# Edits to a minibinder against eukaryotic translation initiation factor 2D

The target was eukaryotic translation initiation factor 2D from the aphid Schizaphis graminum, possibly a single domain of it. The binder was a 94-residue minibinder.

Target sequence: MHRTEISVLNTDTKKNLKKKINNIEMTVNNRSGNKKVTLVNNLELYGVDVLKFSKECQHGVAASTTINDIPNAQNRQVQIQGSQVPFVYKLLTDQYKIPAKFIRGHETYIKKQKK

Starting binder: SEDEGVLEFTIRFPYESSETGEERVLPINVWVRYRRVDGRWRVVILMDAVEDPSLDVMITAEMPASLSRAEMLREVAELIEEGARVLVEMLEEQ

The two are predicted to dock like this:
């Protein structure tokens, strides 16, 4: 039996399986003077639309945002003016419902706030 | 909406121990995010072993947008079973 109309297109599931999951990473870096930026990596691996995410952050914290391209990757970085880890963490866990175990950077931020 | 969602649940995956031949159960946490976008279903599945969270896998998949949500989720169930078998392999390589 030959099936030449296997057309095919859009009839199959395309899949990829990866062992050892890359976490979403949040970091706060110094720019110049007292200015800080928050960098969020690996959002697209979790199916997050970074354009929409960037707008949500911009509106939520009233700060400018930038989407940085990463060479050889479909995994762009979102940059947010300021130290915005609490907002980003809440957005990812509450709205996107991503389990906290896959998000890094919140524990480091919390430790710095305890004095 | 019918075009996107998140599912979280735990399954109890039966397997036969390669060492002893005994039937065992591996509890696995499952997280699924799906969206119908750009003419396709785009799906991300995260799975980890409850008793050893370092044993984890991610499955990404794209499916034709012509599938209903129910049909897409039936395909996801098959992917989850495949991921569970991979987790058992990883468990038994330790």
């Amino acid at each position: 039996m030959h099936r030449t109309e296997i057309s095919v297109l859009n009839t199959d599931t395309k899949k990829n399986l990866k062992k050892k999951i890359n976490n979403i990473e949040m970091t706060v870096n110094n720019r110049s003077g007292n200015k800080k930026v928050t960098l969020v990596n690996n959002l697209e691996l979790y199916g997050v639309d970074v354009l929409k995410f960037s707008k949500e952050c911009q509106h939520g914290v009233a700060a400018s945002t930038t989407i940085n391209d990463i060479p050889n990757a479909q995994n762009r970085q979102v940059q947010i003016q300021g130290s915005q880890v609490p907002f980003v963490y809440k957005l990812l866990t509450d709205q996107y419902k991503i389990p906290a175990k896959f998000i890094r950077g919140h524990e480091t931020y919390i430790k710095k706030q305890k004095k | 909406s019918e075009d996107e969602g998140v599912l979280e649940f735990t399954i109890r995956f039966p397997y036969e121990s390669s060492e002893t031949g005994e039937e065992r159960v591996l509890p696995i946490n499952v997280w699924v995010r799906y969206r119908r976008v750009d003419g396709r279903w785009r799906v991300v599945i995260l799975m980890d072993a409850v008793e050893d969270p370092s044993l984890d896998v991610m499955i990404t998949a794209e499916m034709p947008a012509s599938l209903s949500r129910a049909e897409m989720l039936r395909e996801v169930a098959e992917l989850i079973e495949e991921g569970a078998r991979v987790l058992v392999e990883m468990l038994e390589e330790q």

The site centred on a target strand, Lys14 to Lys18, which paired with the binder's fourth strand. Beside it, target Ile21, Tyr46 and the stretch from Tyr96 to Phe102 met side chains of the binder's sheet. All structures and binding effects described here were computed, not measured.

Each candidate was made by editing the running best, initially the starting binder, and was compared with it.

## 1. Asp56 to Glu

Predicted binding was improved by Asp56 to Glu, in the binder's fourth strand. Asp56 had rested on target Ile21 and hydrogen-bonded to its backbone. Glu56 gave up that bond but kept the packing and formed a salt bridge with target Lys101, probably because its extra methylene brought the charge within reach. The edit was carried forward.

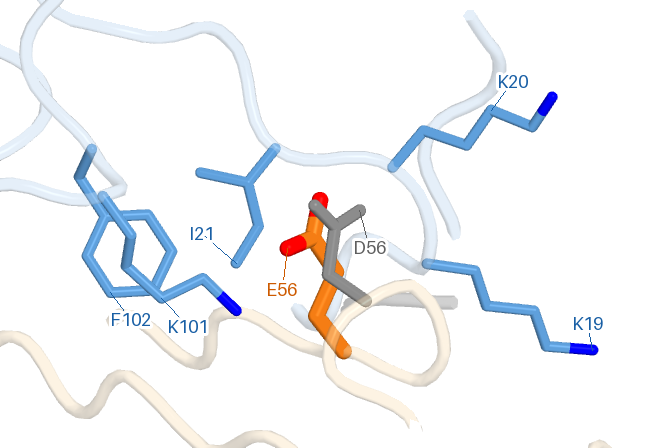
Asp56 to Glu near target Ile21 and Lys101, with the old side chain gray, the new one orange and target residues blue. Here and below, any dashes link polar atoms that lie close in one sampled model; the text follows the consensus of the predictions, so the two can differ.

## 2. Pro27 to Glu, Asp48 to Trp, Ala70 to Glu

Together, Pro27 to Glu, Asp48 to Trp and Ala70 to Glu greatly reduced predicted binding. The candidate could not be placed reliably on the target, leaving its contacts unknown. Of the original residues, only Asp48, in the third strand, had made lasting contact, packing against target Lys101 and forming a salt bridge with it.

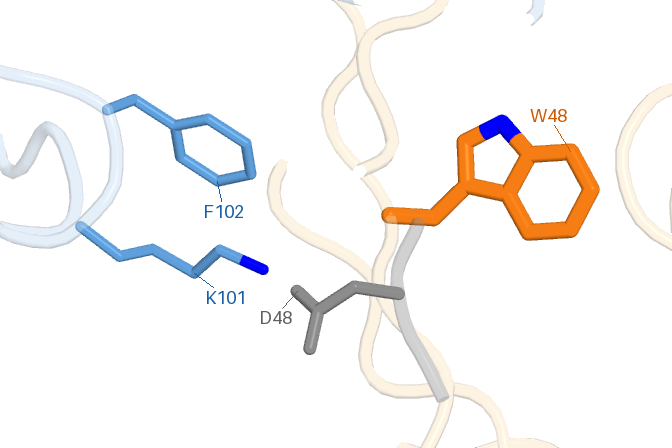
Asp48 to Trp beside target Lys101 and Phe102, with the candidate laid onto the earlier pose.

## 3. Asp48 to Trp

Alone, Asp48 to Trp was predicted to be severely damaging. The bulky, neutral indole could not reproduce the salt bridge to target Lys101 and found no stable partner, and the binder adopted a different pose. This edit was therefore enough to cause a large loss.

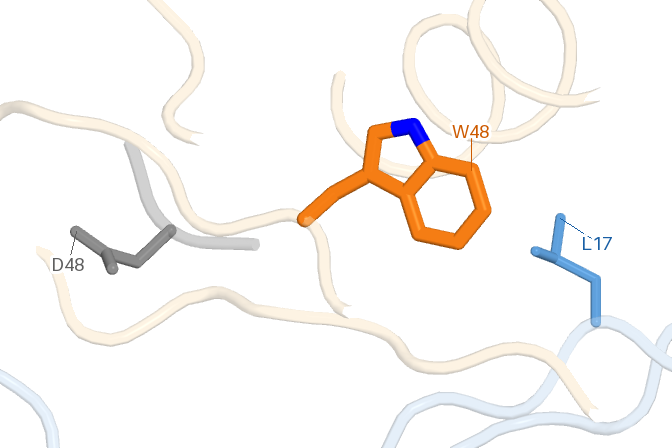
Asp48 to Trp near target Leu17, with the old binder laid onto the new pose.

## 4. Arg33 to His

Arg33 to His, in the second strand, underperformed in silico. Arg33 had lain against target Gly47 and Tyr96 and hydrogen-bonded to the Gly47 backbone. Histidine, probably too short to do the same, retained only the Gly47 packing. Nearby, binder Arg35 exchanged its own bond to Gly47 for a salt bridge with target Asp49.

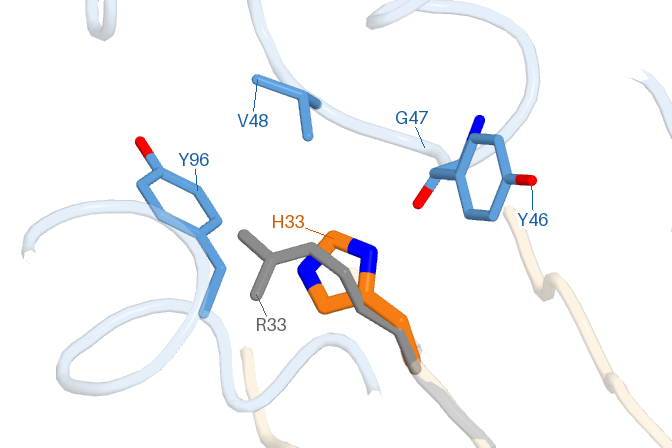
Arg33 to His near target Gly47 and Tyr96.

## 5. Thr20 to Asp, Thr60 to Gln, Met90 to Glu

The combination of Thr20 to Asp, Thr60 to Gln and Met90 to Glu was predicted to boost binding. Gln60 kept the strand pairing with target Asn16, and its longer amide added hydrogen bonds to Asn16 and the target Leu45 backbone. On the binder's helix, Glu90 packed against target Lys19 as methionine had, while adding a salt bridge. Loop position 20 had no persistent contact either way.

The new polar interactions plausibly outweighed some packing lost by binder Leu46 and Leu79, although no edit was isolated. All three entered the running best.

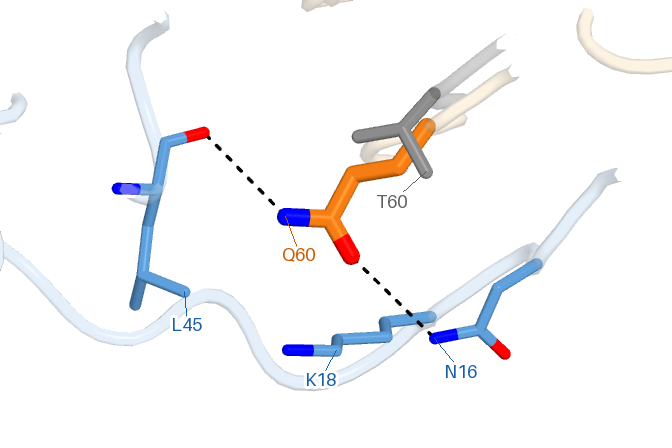
Thr60 to Gln near target Asn16, Lys18 and Leu45.

## 6. Phe9 to Met, Asp48 to Trp, Arg85 to Glu

Predicted binding fell sharply with Phe9 to Met, Asp48 to Trp and Arg85 to Glu. The pose changed, and Trp48 lay against target Leu17 instead of Lys101. Positions 9 and 85 had no regular target contact before or after, so the loss was consistent with the effect of Trp48 alone.

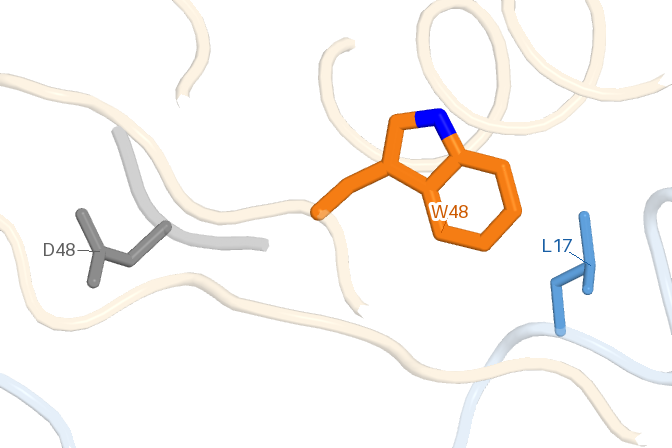
Asp48 to Trp and target Leu17, with the old binder superimposed on the new pose.

## 7. Thr10 to Arg, Asp48 to Trp, Asp52 to Glu

The candidate carrying Thr10 to Arg, Asp48 to Trp and Asp52 to Glu heavily underperformed in silico. Neither Arg10 nor Glu52 engaged the target, and Trp48 again traded Lys101 for Leu17. As the pose shifted, binder Val44 and Leu46 left target Tyr46. New hydrophobic contacts elsewhere apparently did not compensate.

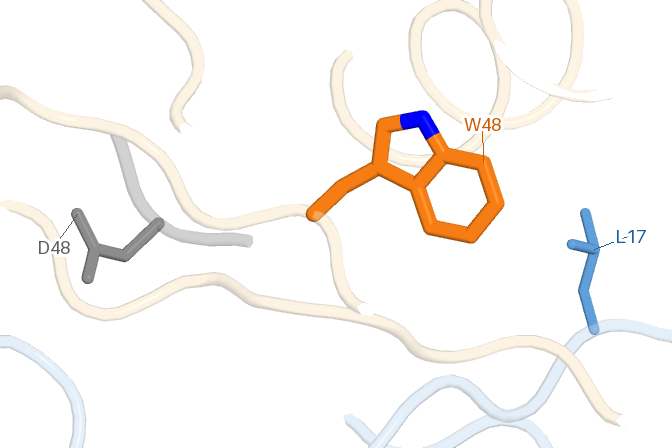
Asp48 to Trp beside target Leu17, with the old binder overlaid on the new pose.

## 8. Arg33 to Trp, Pro53 to Tyr, Met58 to Val

Arg33 to Trp, Pro53 to Tyr and Met58 to Val were jointly predicted to diminish binding greatly. Trp33 still touched target Tyr96 but lost the Gly47 packing and arginine's hydrogen bond, which in the running best went to the Tyr96 backbone. Tyr53 lacked proline's backbone bond to target Lys101, and the Glu56 salt bridge also disappeared. The shorter Val58 preserved strand pairing but no longer reached target Tyr46. Any of these losses could have contributed.

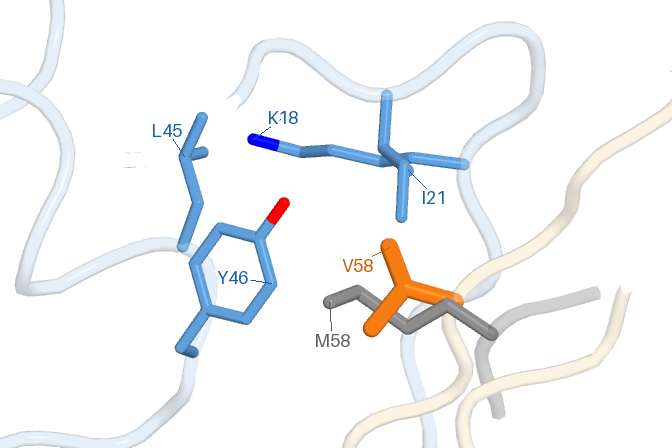
Met58 to Val among target Lys18, Ile21 and Tyr46.

## 9. Met58 to Phe, Gln60 to Arg, Glu82 to Lys

With Met58 to Phe, Gln60 to Arg and Glu82 to Lys, predicted binding was much reduced. The pose shifted, and positions 58 and 60 paired with target Ser7 and Glu5 instead of Lys18 and Asn16. Arg60 formed a salt bridge with Glu5, while the charge reversal at 82 removed the bridge to target Lys15. Added positive charge may have suited the lysine-rich target strand poorly, but the edits were not separated.

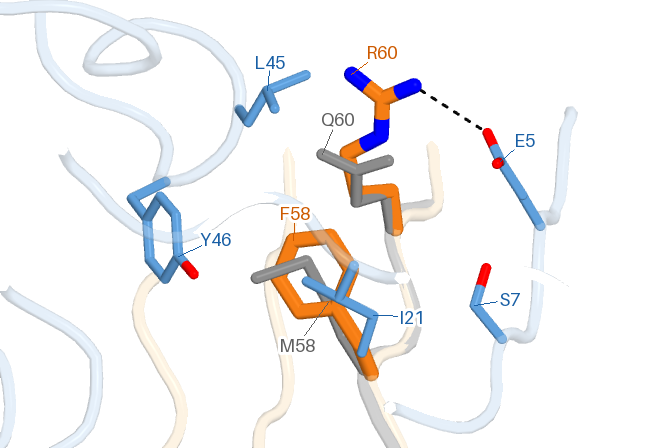
Met58 to Phe and Gln60 to Arg near target Glu5, Ser7, Ile21 and Tyr46, with the old binder laid onto the new pose.

## 10. Glu75 to Leu

Glu75 to Leu, on the binder's helix, outperformed the running best in silico. Glutamate had packed only against target Asn10, whereas leucine contacted Ile6, Ser7, Val8 and Thr11. Binder Glu71 and Glu78 also engaged this target loop, with Glu78 hydrogen-bonding to the Val8 backbone. A nonpolar side chain probably gave the loop's hydrophobic residues a surface to settle on. The edit was retained.

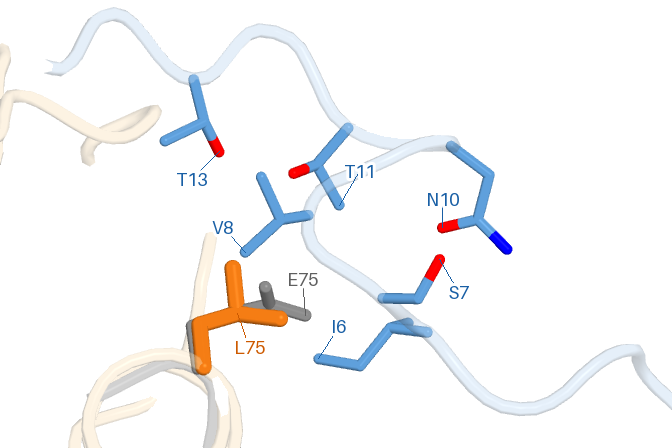
Glu75 to Leu against target Ile6, Ser7, Val8, Asn10 and Thr11.

## 11. Glu4 to Trp, Leu75 to Glu, Glu82 to Asp

The set of Glu4 to Trp, Leu75 to Glu and Glu82 to Asp was predicted to be highly damaging. Glu75 only grazed the target loop, and binder Glu71 and Glu78 lost packing there. Asp82 preserved the salt bridge to target Lys15, and Trp4 lost only a marginal contact with target Lys52. The reversal at 75 was the likeliest cause, given its effect in candidate 10.

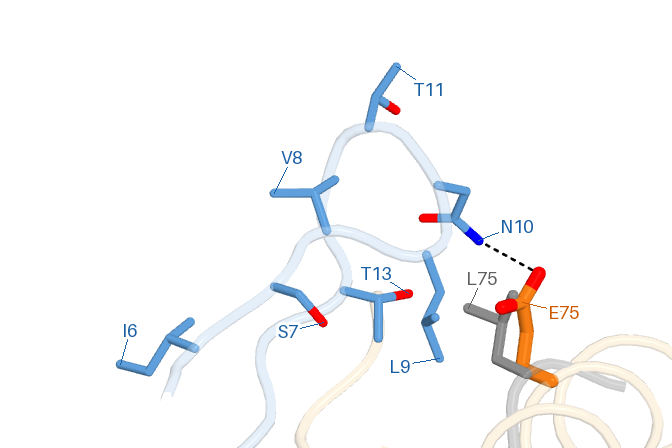
Leu75 to Glu beside the target loop from Ile6 to Thr13.

## 12. Val6 to Phe, Glu56 to Tyr, Arg74 to Tyr

Predicted binding was reduced by Val6 to Phe, Glu56 to Tyr and Arg74 to Tyr. Phe6 packed more firmly against target Lys97, and Tyr74 lost a faint contact with target Ile6. Tyr56 kept target Ile21 and added Phe102 but forfeited the Lys101 salt bridge, while binder Gln60 lost its side-chain bond to target Asn16. The added aromatic packing seemingly did not repay these losses.

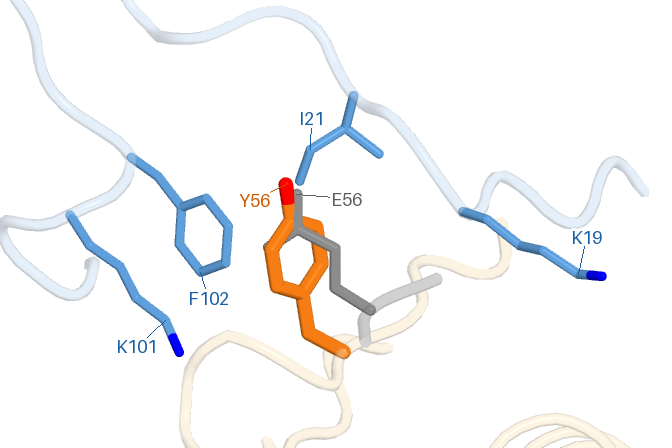
Glu56 to Tyr near target Ile21, Lys101 and Phe102.

## 13. Arg33 to Phe

Arg33 to Phe was predicted to diminish binding. The ring packed against target Tyr46, Ile98 and Pro99 instead of Gly47 and Tyr96, and could not donate arginine's hydrogen bond. Neighbouring binder Trp31 changed partners and lost its bond to the target Lys97 backbone, suggesting that the ring had intruded on its space.

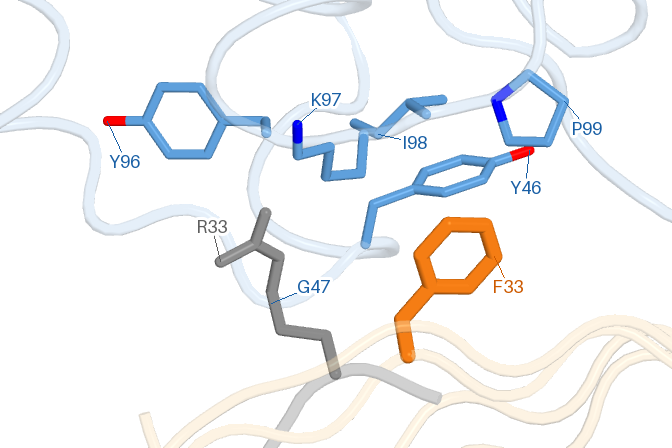
Arg33 to Phe near target Tyr46, Gly47, Tyr96, Ile98 and Pro99.

## 14. Arg33 to Gly

Arg33 to Gly underperformed by a wide margin in silico. Without a side chain, the position lost both target Gly47 and Tyr96, and glycine may also have loosened the binder's strand. Farther away, binder Glu71 and Leu75 lost packing on the target's Ile6 loop, which the local change did not readily explain.

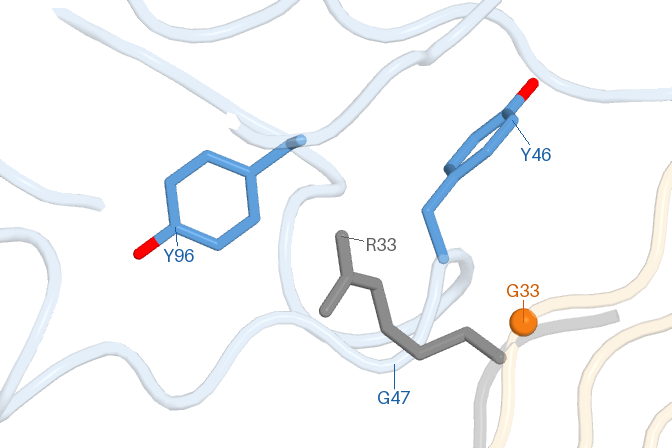
Arg33 to Gly near target Tyr46, Gly47 and Tyr96.

## 15. Asp48 to Glu

Predicted binding declined with Asp48 to Glu. Both the packing and the salt bridge with target Lys101 persisted, so the contacts did not account for the result. The shorter, less flexible aspartate may simply have fitted better.

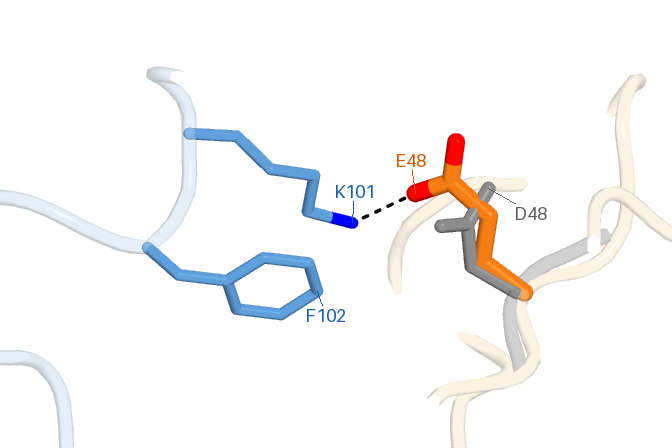
Asp48 to Glu beside target Lys101 and Phe102.

## 16. Ile59 to Met

Ile59 to Met, in the fourth strand, was predicted to be damaging. Both residues packed against target Leu17, and binder Trp31 gained contact with target Tyr46, so no lost contact explained the decline. Isoleucine's branched side chain generally favors strands and may have supported this one better.

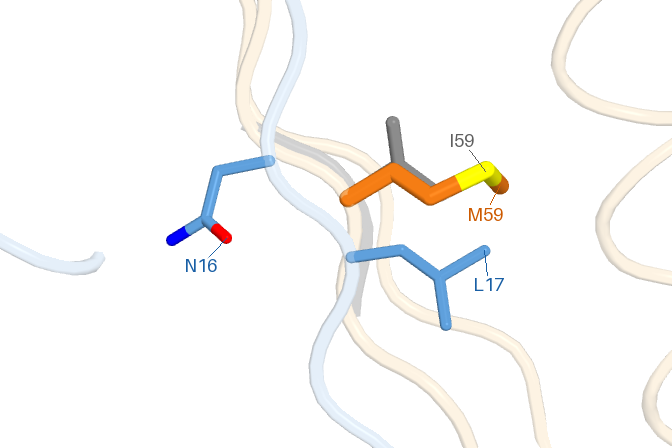
Ile59 to Met near target Asn16 and Leu17.

## The final design and what the target favors

The best design was candidate 10, which carried Thr20 to Asp, Asp56 to Glu, Thr60 to Gln, Glu75 to Leu and Met90 to Glu. Its predicted binding was greatly improved over the start, and its interface was modelled with confidence.

Final binder: SEDEGVLEFTIRFPYESSEDGEERVLPINVWVRYRRVDGRWRVVILMDAVEDPSLEVMIQAEMPASLSRAEMLRLVAELIEEGARVLVEELEEQ

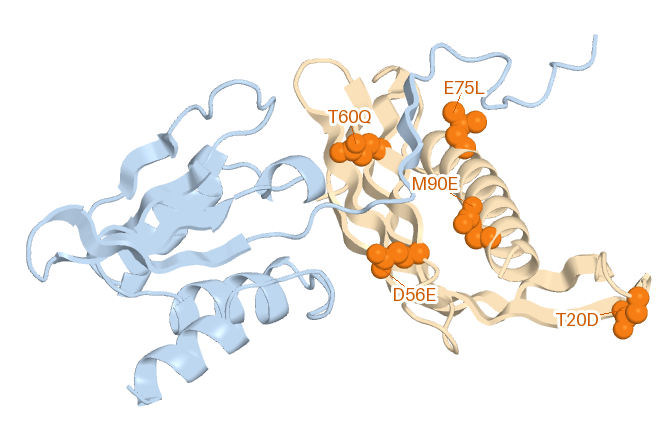
The final complex, with the target pale blue, the binder pale orange and side chains that differ from the start as orange spheres.

The predictions favored a binder strand paired with target Lys14, Asn16 and Lys18, with Met58 reaching target Ile21 and Tyr46, Ile59 on target Leu17, and Gln60 supplying hydrogen bonds. Acidic binder residues met the surrounding target lysines: Asp48 and Glu56 at Lys101, Glu82 at Lys15 and Glu90 at Lys19. Support for Gln60, Glu82, Glu90 and Met58 came only from combined edits.

Binder position 75 favored hydrophobic leucine against the target's Ile6 to Thr11 loop. Position 33 favored arginine, a long hydrogen-bond donor able to reach the target backbone beside binder Trp31.

The predictions argued against tryptophan or even glutamate at 48, histidine, phenylalanine or glycine at 33, methionine at 59 and glutamate at 75. More generally, they disfavored trading salt bridges and hydrogen bonds for aromatic bulk.